The binder covers a patch of dTTP/UTP pyrophosphatase from Alphaproteobacteria where a helix, a short strand and their adjoining loops mix exposed hydrophobic side chains with charged and polar ones. The binder is a 63-residue minibinder with two helices. All structures and binding changes here come from computational modelling, and none is measured.

Target sequence: MIRDKYKLVLASSSERRLIILKRIGYIPDIIDVPNIKEDIYKNETPKAYVKRIAKEKAESVSQRHKNSFIIAADTVIFSGSKICGKVSHKDDAFKILKKLSGKKHRVYGGICVLSPNKNISLKSIVTQVSFRVINDQEIQDYLDTEEWIGKAGCYAIQGIASKFVKRINGNYDNVVGLSVIDADKMLKGIKV

Starting binder: MSIAEKRYRLEILKEFIKLLKEQLKKEEDPEQRKELEQLIEKFQKRYKKILKELEEQERRENQ

Co-folded model of the target and the binder:
């Protein structure tokens, strides 16, 4: 565990990331929600994007917390050569789920840990998720549940959408929102 | 979601709301304060929804 000499700040608005961290014994002392622009740069790969956003979230929050470890993360779906983020409209969510139907997609997670002395640990994690074919009515029924709101790729792997998942190759918790094994290694290994 | 899982989720949501409220006490920027208040309200609604679902499930399983 991180030594109690320093505080741990979770730089995220995601309750799922808090759940994951607590499950493995890293209890944040502070939640500090970052306010940064999350625009995708021209020709930015999903790997580069999630690393950049995780880093910018951590750096933004670190300015307010001098004697703290900061952990931040970002999650996107990559399908059809395009980064798919969150959408707010049901029609856009339908298009995303229809594109994922019967196909493999990649979930990219980025993790950044900053030490109190500004040492940085930064990593991207990739998980492949395969969906079975999902017909239009099934997509509509799913979107009526509102489970998809606020989720990269418009689905929550832990919920009703689990019945769409044919196969997972890689880290499951990365799809939820934070790779457990990578977060643990980064928090343990980072130099103060 | 099982009864035990719902209870755990409620405990985590309560902790998350507590920590956000502590952040709000320290925040001086009006726009950031407004965003934190909206986020707290969102999770309070989620908490109430899960609590209602838990109470209904417990009633059915106690019959």

The binder's first helix lies across the target's helical residues Glu15, Leu18, Ile19 and Lys22 and reaches strand residues Ile31 and Asp32. Its second helix meets the target's Glu15 and loop residues Ser13 and Val33. Each trial makes one substitution in the parent sequence, meaning the best design so far.

## Trial 1: Q23E

Gln23, in the binder's first helix, hydrogen-bonds to the target's Asp32 and the backbone of its Val33. After Q23E, the binder likely binds more loosely. The model cannot place it reliably. Glutamate keeps glutamine's shape but loses its hydrogen-bond donor, and its charge probably repels Asp32.

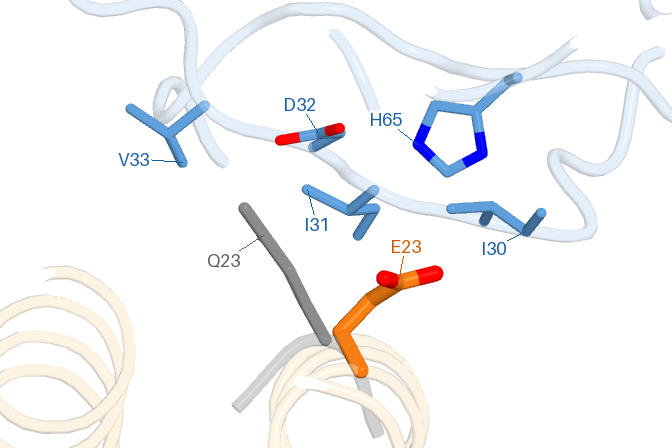
Q23E beside target Ile31, Asp32 and Val33, with the old side chain gray, the new one orange and target residues blue. Dashes in these pictures mark polar contacts in a single prediction; the discussion ignores those that don't recur across predictions.

## Trial 2: I12A

The binder's Ile12, in the first helix, rests against target Leu18, Ile19 and Lys22. Once I12A is made, the interaction is predicted to hold at about the parent's level. Alanine touches target Glu15 and Ile19, suggesting that a small nonpolar group suffices here. The parent keeps isoleucine.

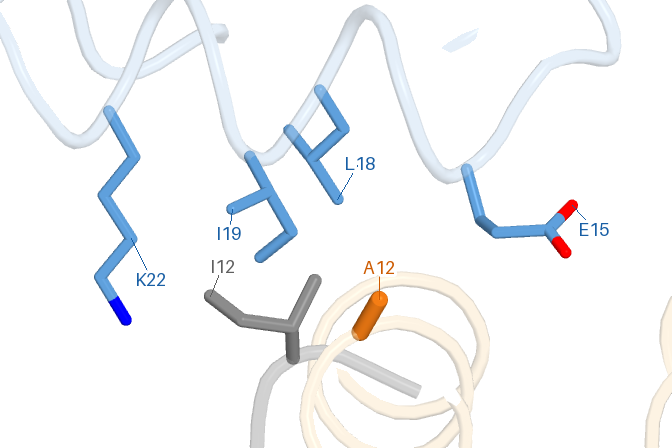
I12A with target Glu15, Leu18, Ile19 and Lys22.

## Trial 3: F16N

Phe16, midway along the binder's first helix, spans target Ser13, Ser14, Glu15, Leu18 and Ile31. There is reason to expect that F16N weakens binding. No dependable binding arrangement emerges. A small polar amide probably cannot replace the broad ring that bridges the target's loop, helix and strand.

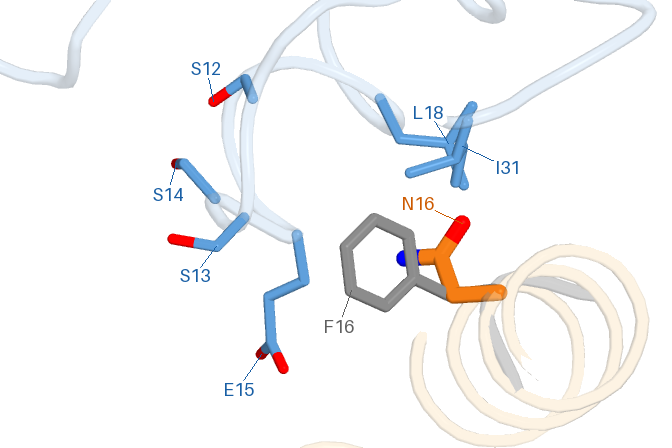
F16N, laid onto the parent's pose, with target Ser13, Ser14, Glu15, Leu18 and Ile31.

## Trial 4: Q32V

Gln32, in the binder's second helix, hydrogen-bonds to the backbone of target Val33. Compared with the parent, Q32V is computed to be roughly neutral for binding. Valine only grazes target Arg64. Binder Phe16 trades target Ser13 and Glu15 for Pro28, binder Leu19 reaches target Asp29, and binder Lys42 bonds to the target's Ser13 backbone. This rearrangement may offset the lost bond. Glutamine stays.

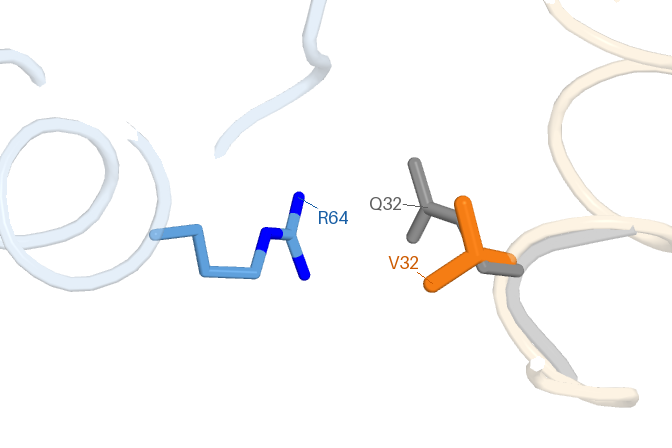
Q32V near target Arg64, with the old binder laid onto the new pose.

## Trial 5: Q23D

Q23D shortens and charges the binder side chain that bonds to target Asp32 and Val33. After this substitution, the binder likely holds less tightly. Its placement is uncertain. Like glutamate, aspartate would bring a carboxylate toward Asp32 with no hydrogen to donate.

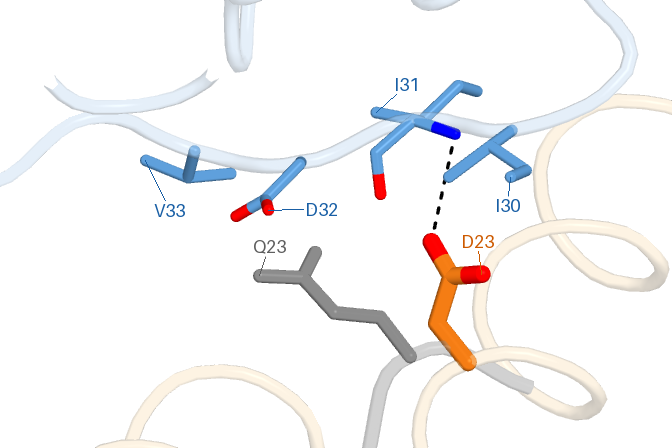
Q23D with target Ile30, Ile31, Asp32 and Val33.

## Trial 6: Q23L

Q23L puts an uncharged, nonpolar side chain in place of the same hydrogen-bonding glutamine. Once it is made, the predicted interaction is undermined, and the model settles on no clear orientation. Charge repulsion cannot explain this result. All three replacements lack glutamine's donor group, which suggests that hydrogen bonding is what matters. Gln23 remains.

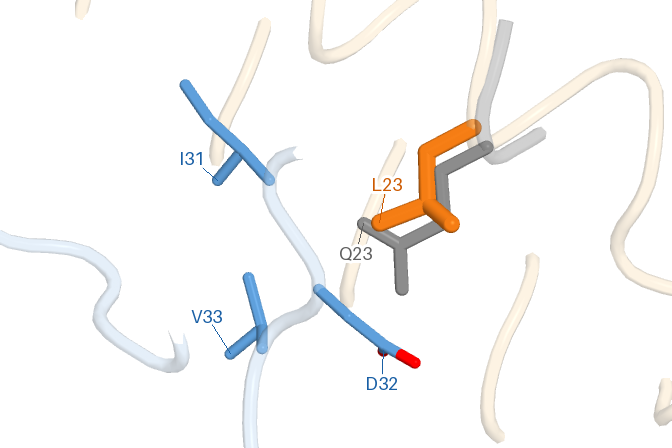
Q23L with target Ile31, Asp32 and Val33.

## Trial 7: Y8E

Tyr8, early in the binder's first helix, only brushes target Ile19 and Arg23. There is reason to expect that Y8E makes binding neither stronger nor weaker. Glutamate finds no lasting partner, even with positive target residues nearby, so this position seems peripheral. The parent is unchanged.

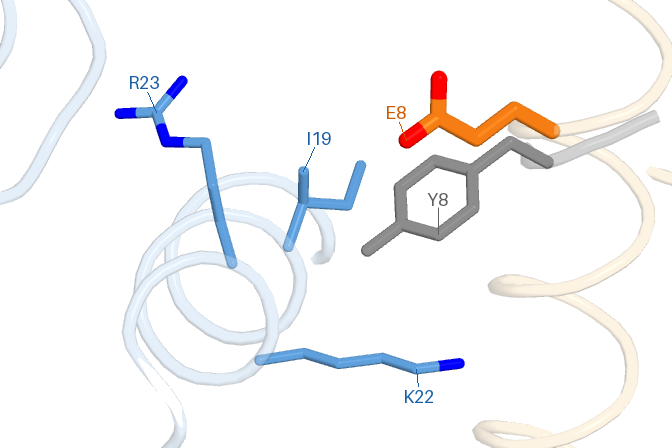
Y8E near target Ile19, Lys22 and Arg23.

## Trial 8: L19W

Leu19, in the binder's first helix, makes a hydrophobic contact with target Ile31. The computed effect of L19W is unfavorable for binding, and the complex has no well-defined geometry. Tryptophan's large, rigid ring may not fit against the strand, so leucine stays.

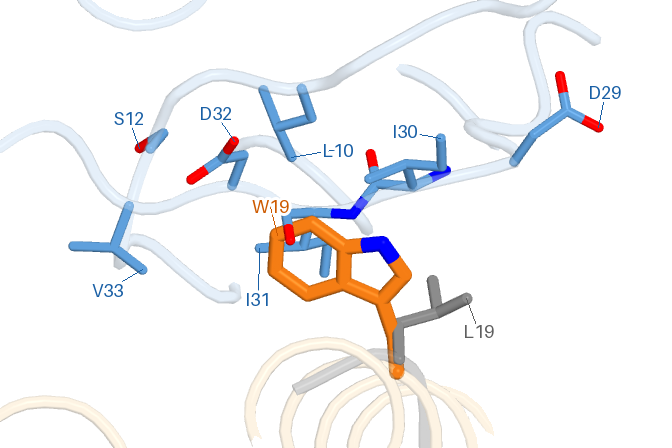
L19W, laid onto the parent's pose, near target residues Asp29 through Val33.

## Trial 9: E15Q

The binder's own Glu15, in the first helix, lightly touches target Lys22. After E15Q, the binder likely binds much as before, although its uncertain placement makes this a tentative reading. The charge may contribute little while the contact is so faint. Glutamate is retained.

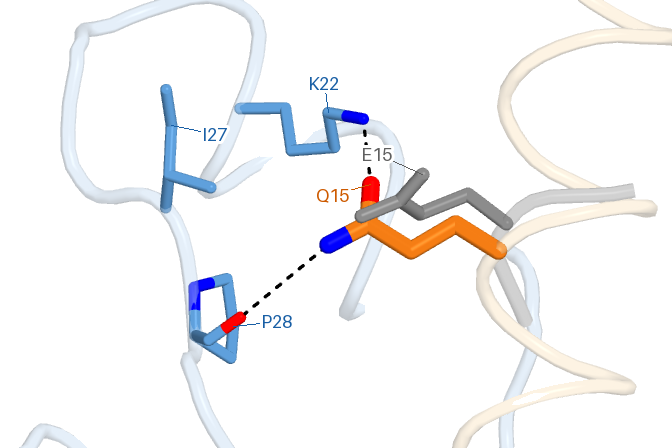
E15Q near target Lys22, Ile27 and Pro28.

## Trial 10: R9Y

Arg9, in the binder's first helix, forms a salt bridge with target Glu15 and leans against target Ile19. Once R9Y is made, the predicted interaction is greatly strengthened. Tyrosine hydrogen-bonds to that glutamate and lies against both residues. Elsewhere, binder Glu15 settles against target Lys22, binder Gln23 against target Val33, and binder Gln32 against target Asn35.

The likely advantage is that tyrosine keeps a polar link while offering a flat hydrophobic face, with less flexibility to lose than arginine. R9Y enters the parent sequence.

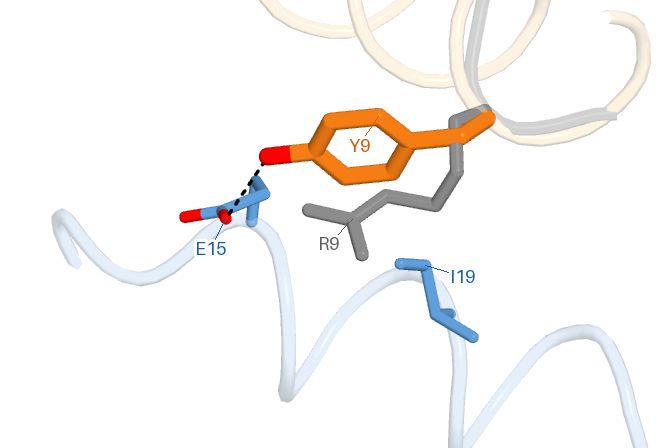
R9Y with target Glu15 and Ile19.

## Trial 11: L39Q

Leu39, in the binder's second helix, sits against target Ser13. There is reason to expect that L39Q makes binding much weaker. Glutamine scarcely reaches the serine, and the contacts gained elsewhere with R9Y disappear. Although its partner is polar, leucine may supply a snug fit that steadies the whole binder. It is kept.

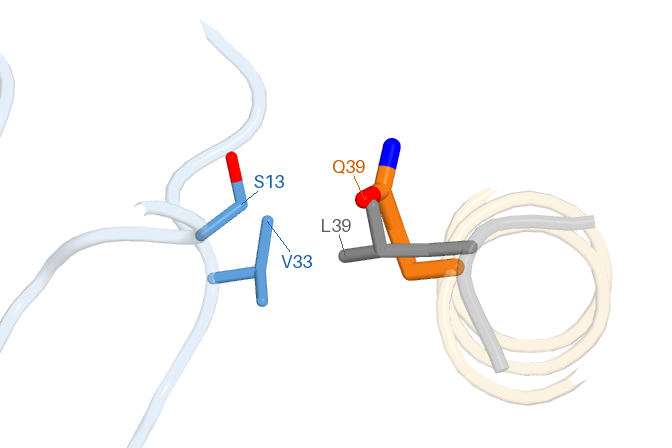
L39Q with target Ser13 and Val33.

## Trial 12: L20T

Leu20, in the binder's first helix, makes glancing contact with target Ile31 and Val33. Against the parent, L20T is computed to improve binding. Threonine itself only skims Ile31, but the binder's loop residue Glu27 gains a salt bridge to target Arg64, and binder Gln32 gains a hydrogen bond to target Asp32. Meanwhile binder Gln23 loses its contacts with target Val33, and binder Gln32 leaves target Asn35.

The benefit seems indirect: a smaller side chain may let this end of the binder reseat. The parent sequence now carries R9Y/L20T.

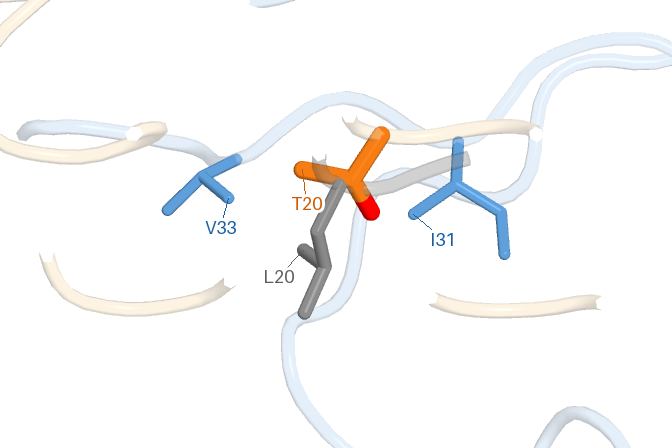
L20T with target Ile31 and Val33.

## Trial 13: Y9W

The binder's Tyr9 hydrogen-bonds to target Glu15 and covers target Ile19. After Y9W, the binder likely binds far more loosely, and no trustworthy arrangement is found. Aromatic character alone appears insufficient. Tryptophan is wider and holds its donor at a different angle, perhaps missing the glutamate that both arginine and tyrosine reach. Tyrosine stays.

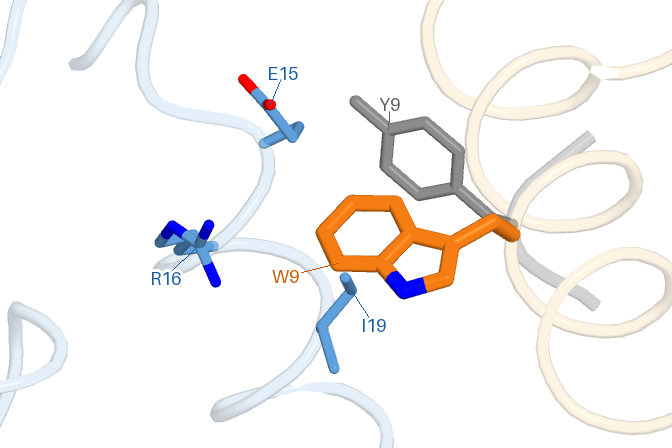
Y9W with target Glu15, Arg16 and Ile19.

## Trial 14: I12T

The binder's Ile12 still contacts target Leu18, Ile19 and Lys22. Once I12T is made, the interaction is predicted to weaken. Threonine keeps the first two contacts and hydrogen-bonds to the lysine, but that bond may not repay the cost of putting a hydroxyl against a hydrophobic patch. Alanine's tolerance points to polarity rather than size, although it was tested in an earlier parent. Isoleucine remains.

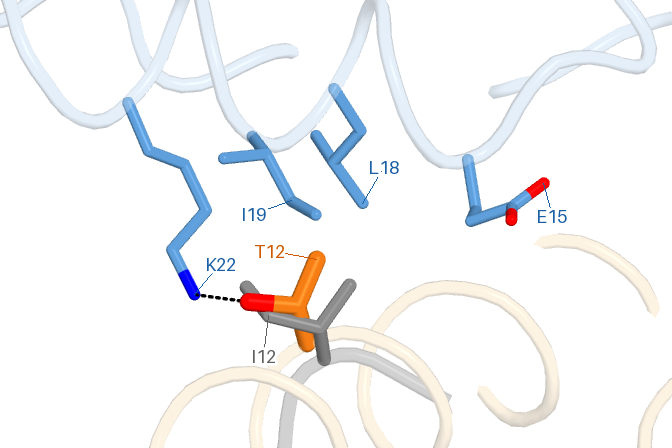
I12T with target Glu15, Leu18, Ile19 and Lys22.

## Trial 15: E31D

Glu31, in the binder's second helix, has only a faint contact with target Asn35. There is reason to expect that E31D leaves binding about the same. The shorter aspartate makes no consistent contact, and there was probably little to lose. The substitution is not adopted.

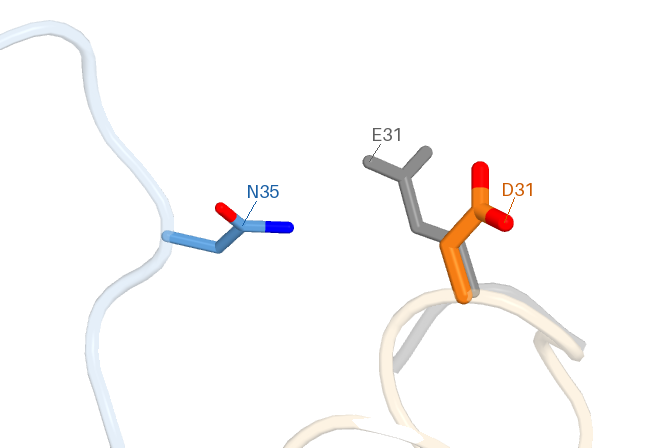
E31D near target Asn35.

## Trial 16: E15H

In the current parent, the binder's Glu15 lies against target Lys22 and forms a salt bridge with it. The computed effect of E15H is strongly unfavorable for binding. Histidine still touches and hydrogen-bonds to the lysine, but offers no negative charge. Losing the ion pair is the likely cost. That fits the apparently neutral E15Q, made before this bridge had formed, though histidine's bulk may also contribute. Glutamate stays.

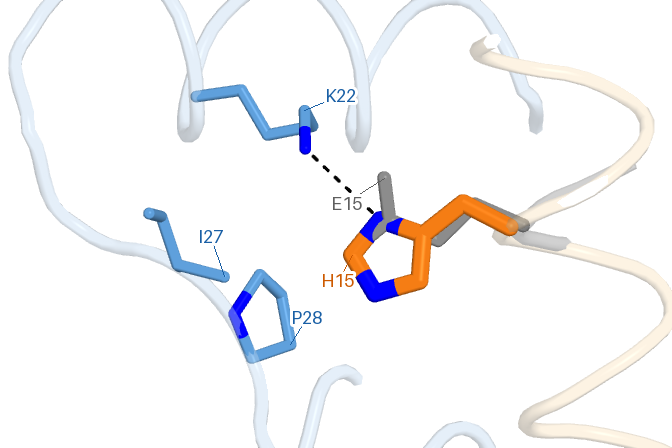
E15H with target Lys22, Ile27 and Pro28.

## Trial 17: E37K

Glu37, in the binder's second helix, has no persistent contact with the target. After E37K, the binder likely binds as before. Lysine also stays clear of the target, which probably explains why reversing the charge matters so little. The parent is retained.

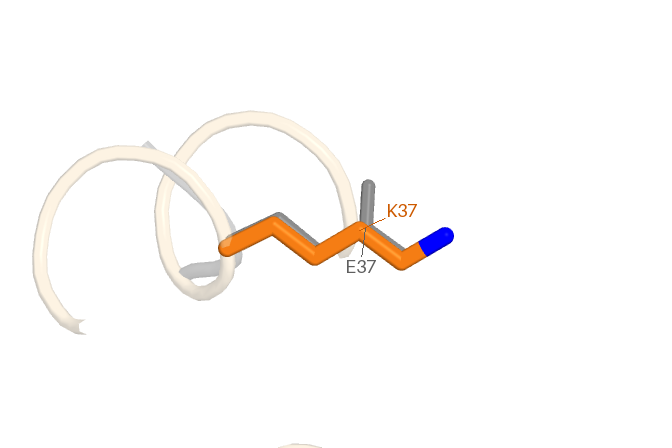
E37K, with no target residue close enough to be drawn.

## The final design

The best design carries R9Y/L20T. It is predicted to bind far better than the starting binder, with a confidently modelled interface.

Final binder: MSIAEKRYYLEILKEFIKLTKEQLKKEEDPEQRKELEQLIEKFQKRYKKILKELEEQERRENQ

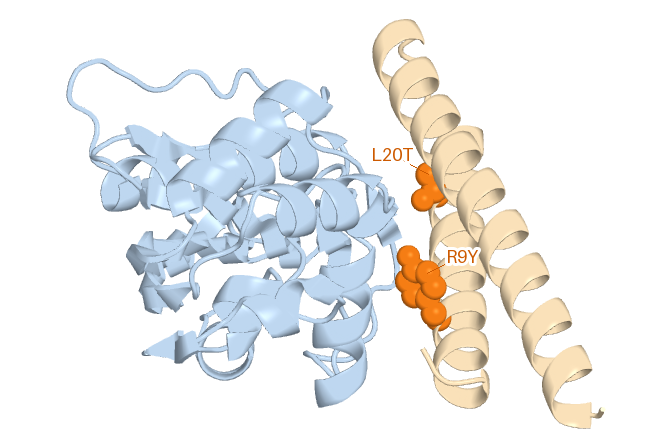
The final complex, with the target pale blue, the binder pale orange and the side chains that differ from the start as orange spheres.

## What this target wants

Along the target's helix, the predictions favor tyrosine at binder position 9 to engage target Glu15 and Ile19, a nonpolar residue at 12, and glutamate at 15 to pair with target Lys22. In the middle, they favor the binder's Phe16 across the loop, helix and strand, its Leu19 against target Ile31, and its Leu39 against target Ser13. Along the strand, they prefer the smaller threonine to leucine at binder position 20, and glutamine at 23 to donate a hydrogen bond to target Asp32.

The final model also shows salt bridges from binder Glu27, Arg46 and Lys49 to target Arg64, Glu15 and Glu146 respectively, though no trial tests these positions. Binder positions 8, 31, 32 and 37 tolerate the substitutions tried.

The predictions argue against tryptophan at binder positions 9 and 19, the polar replacements tried at 12, 16 and 39, histidine at 15, and acidic or purely hydrophobic side chains at 23.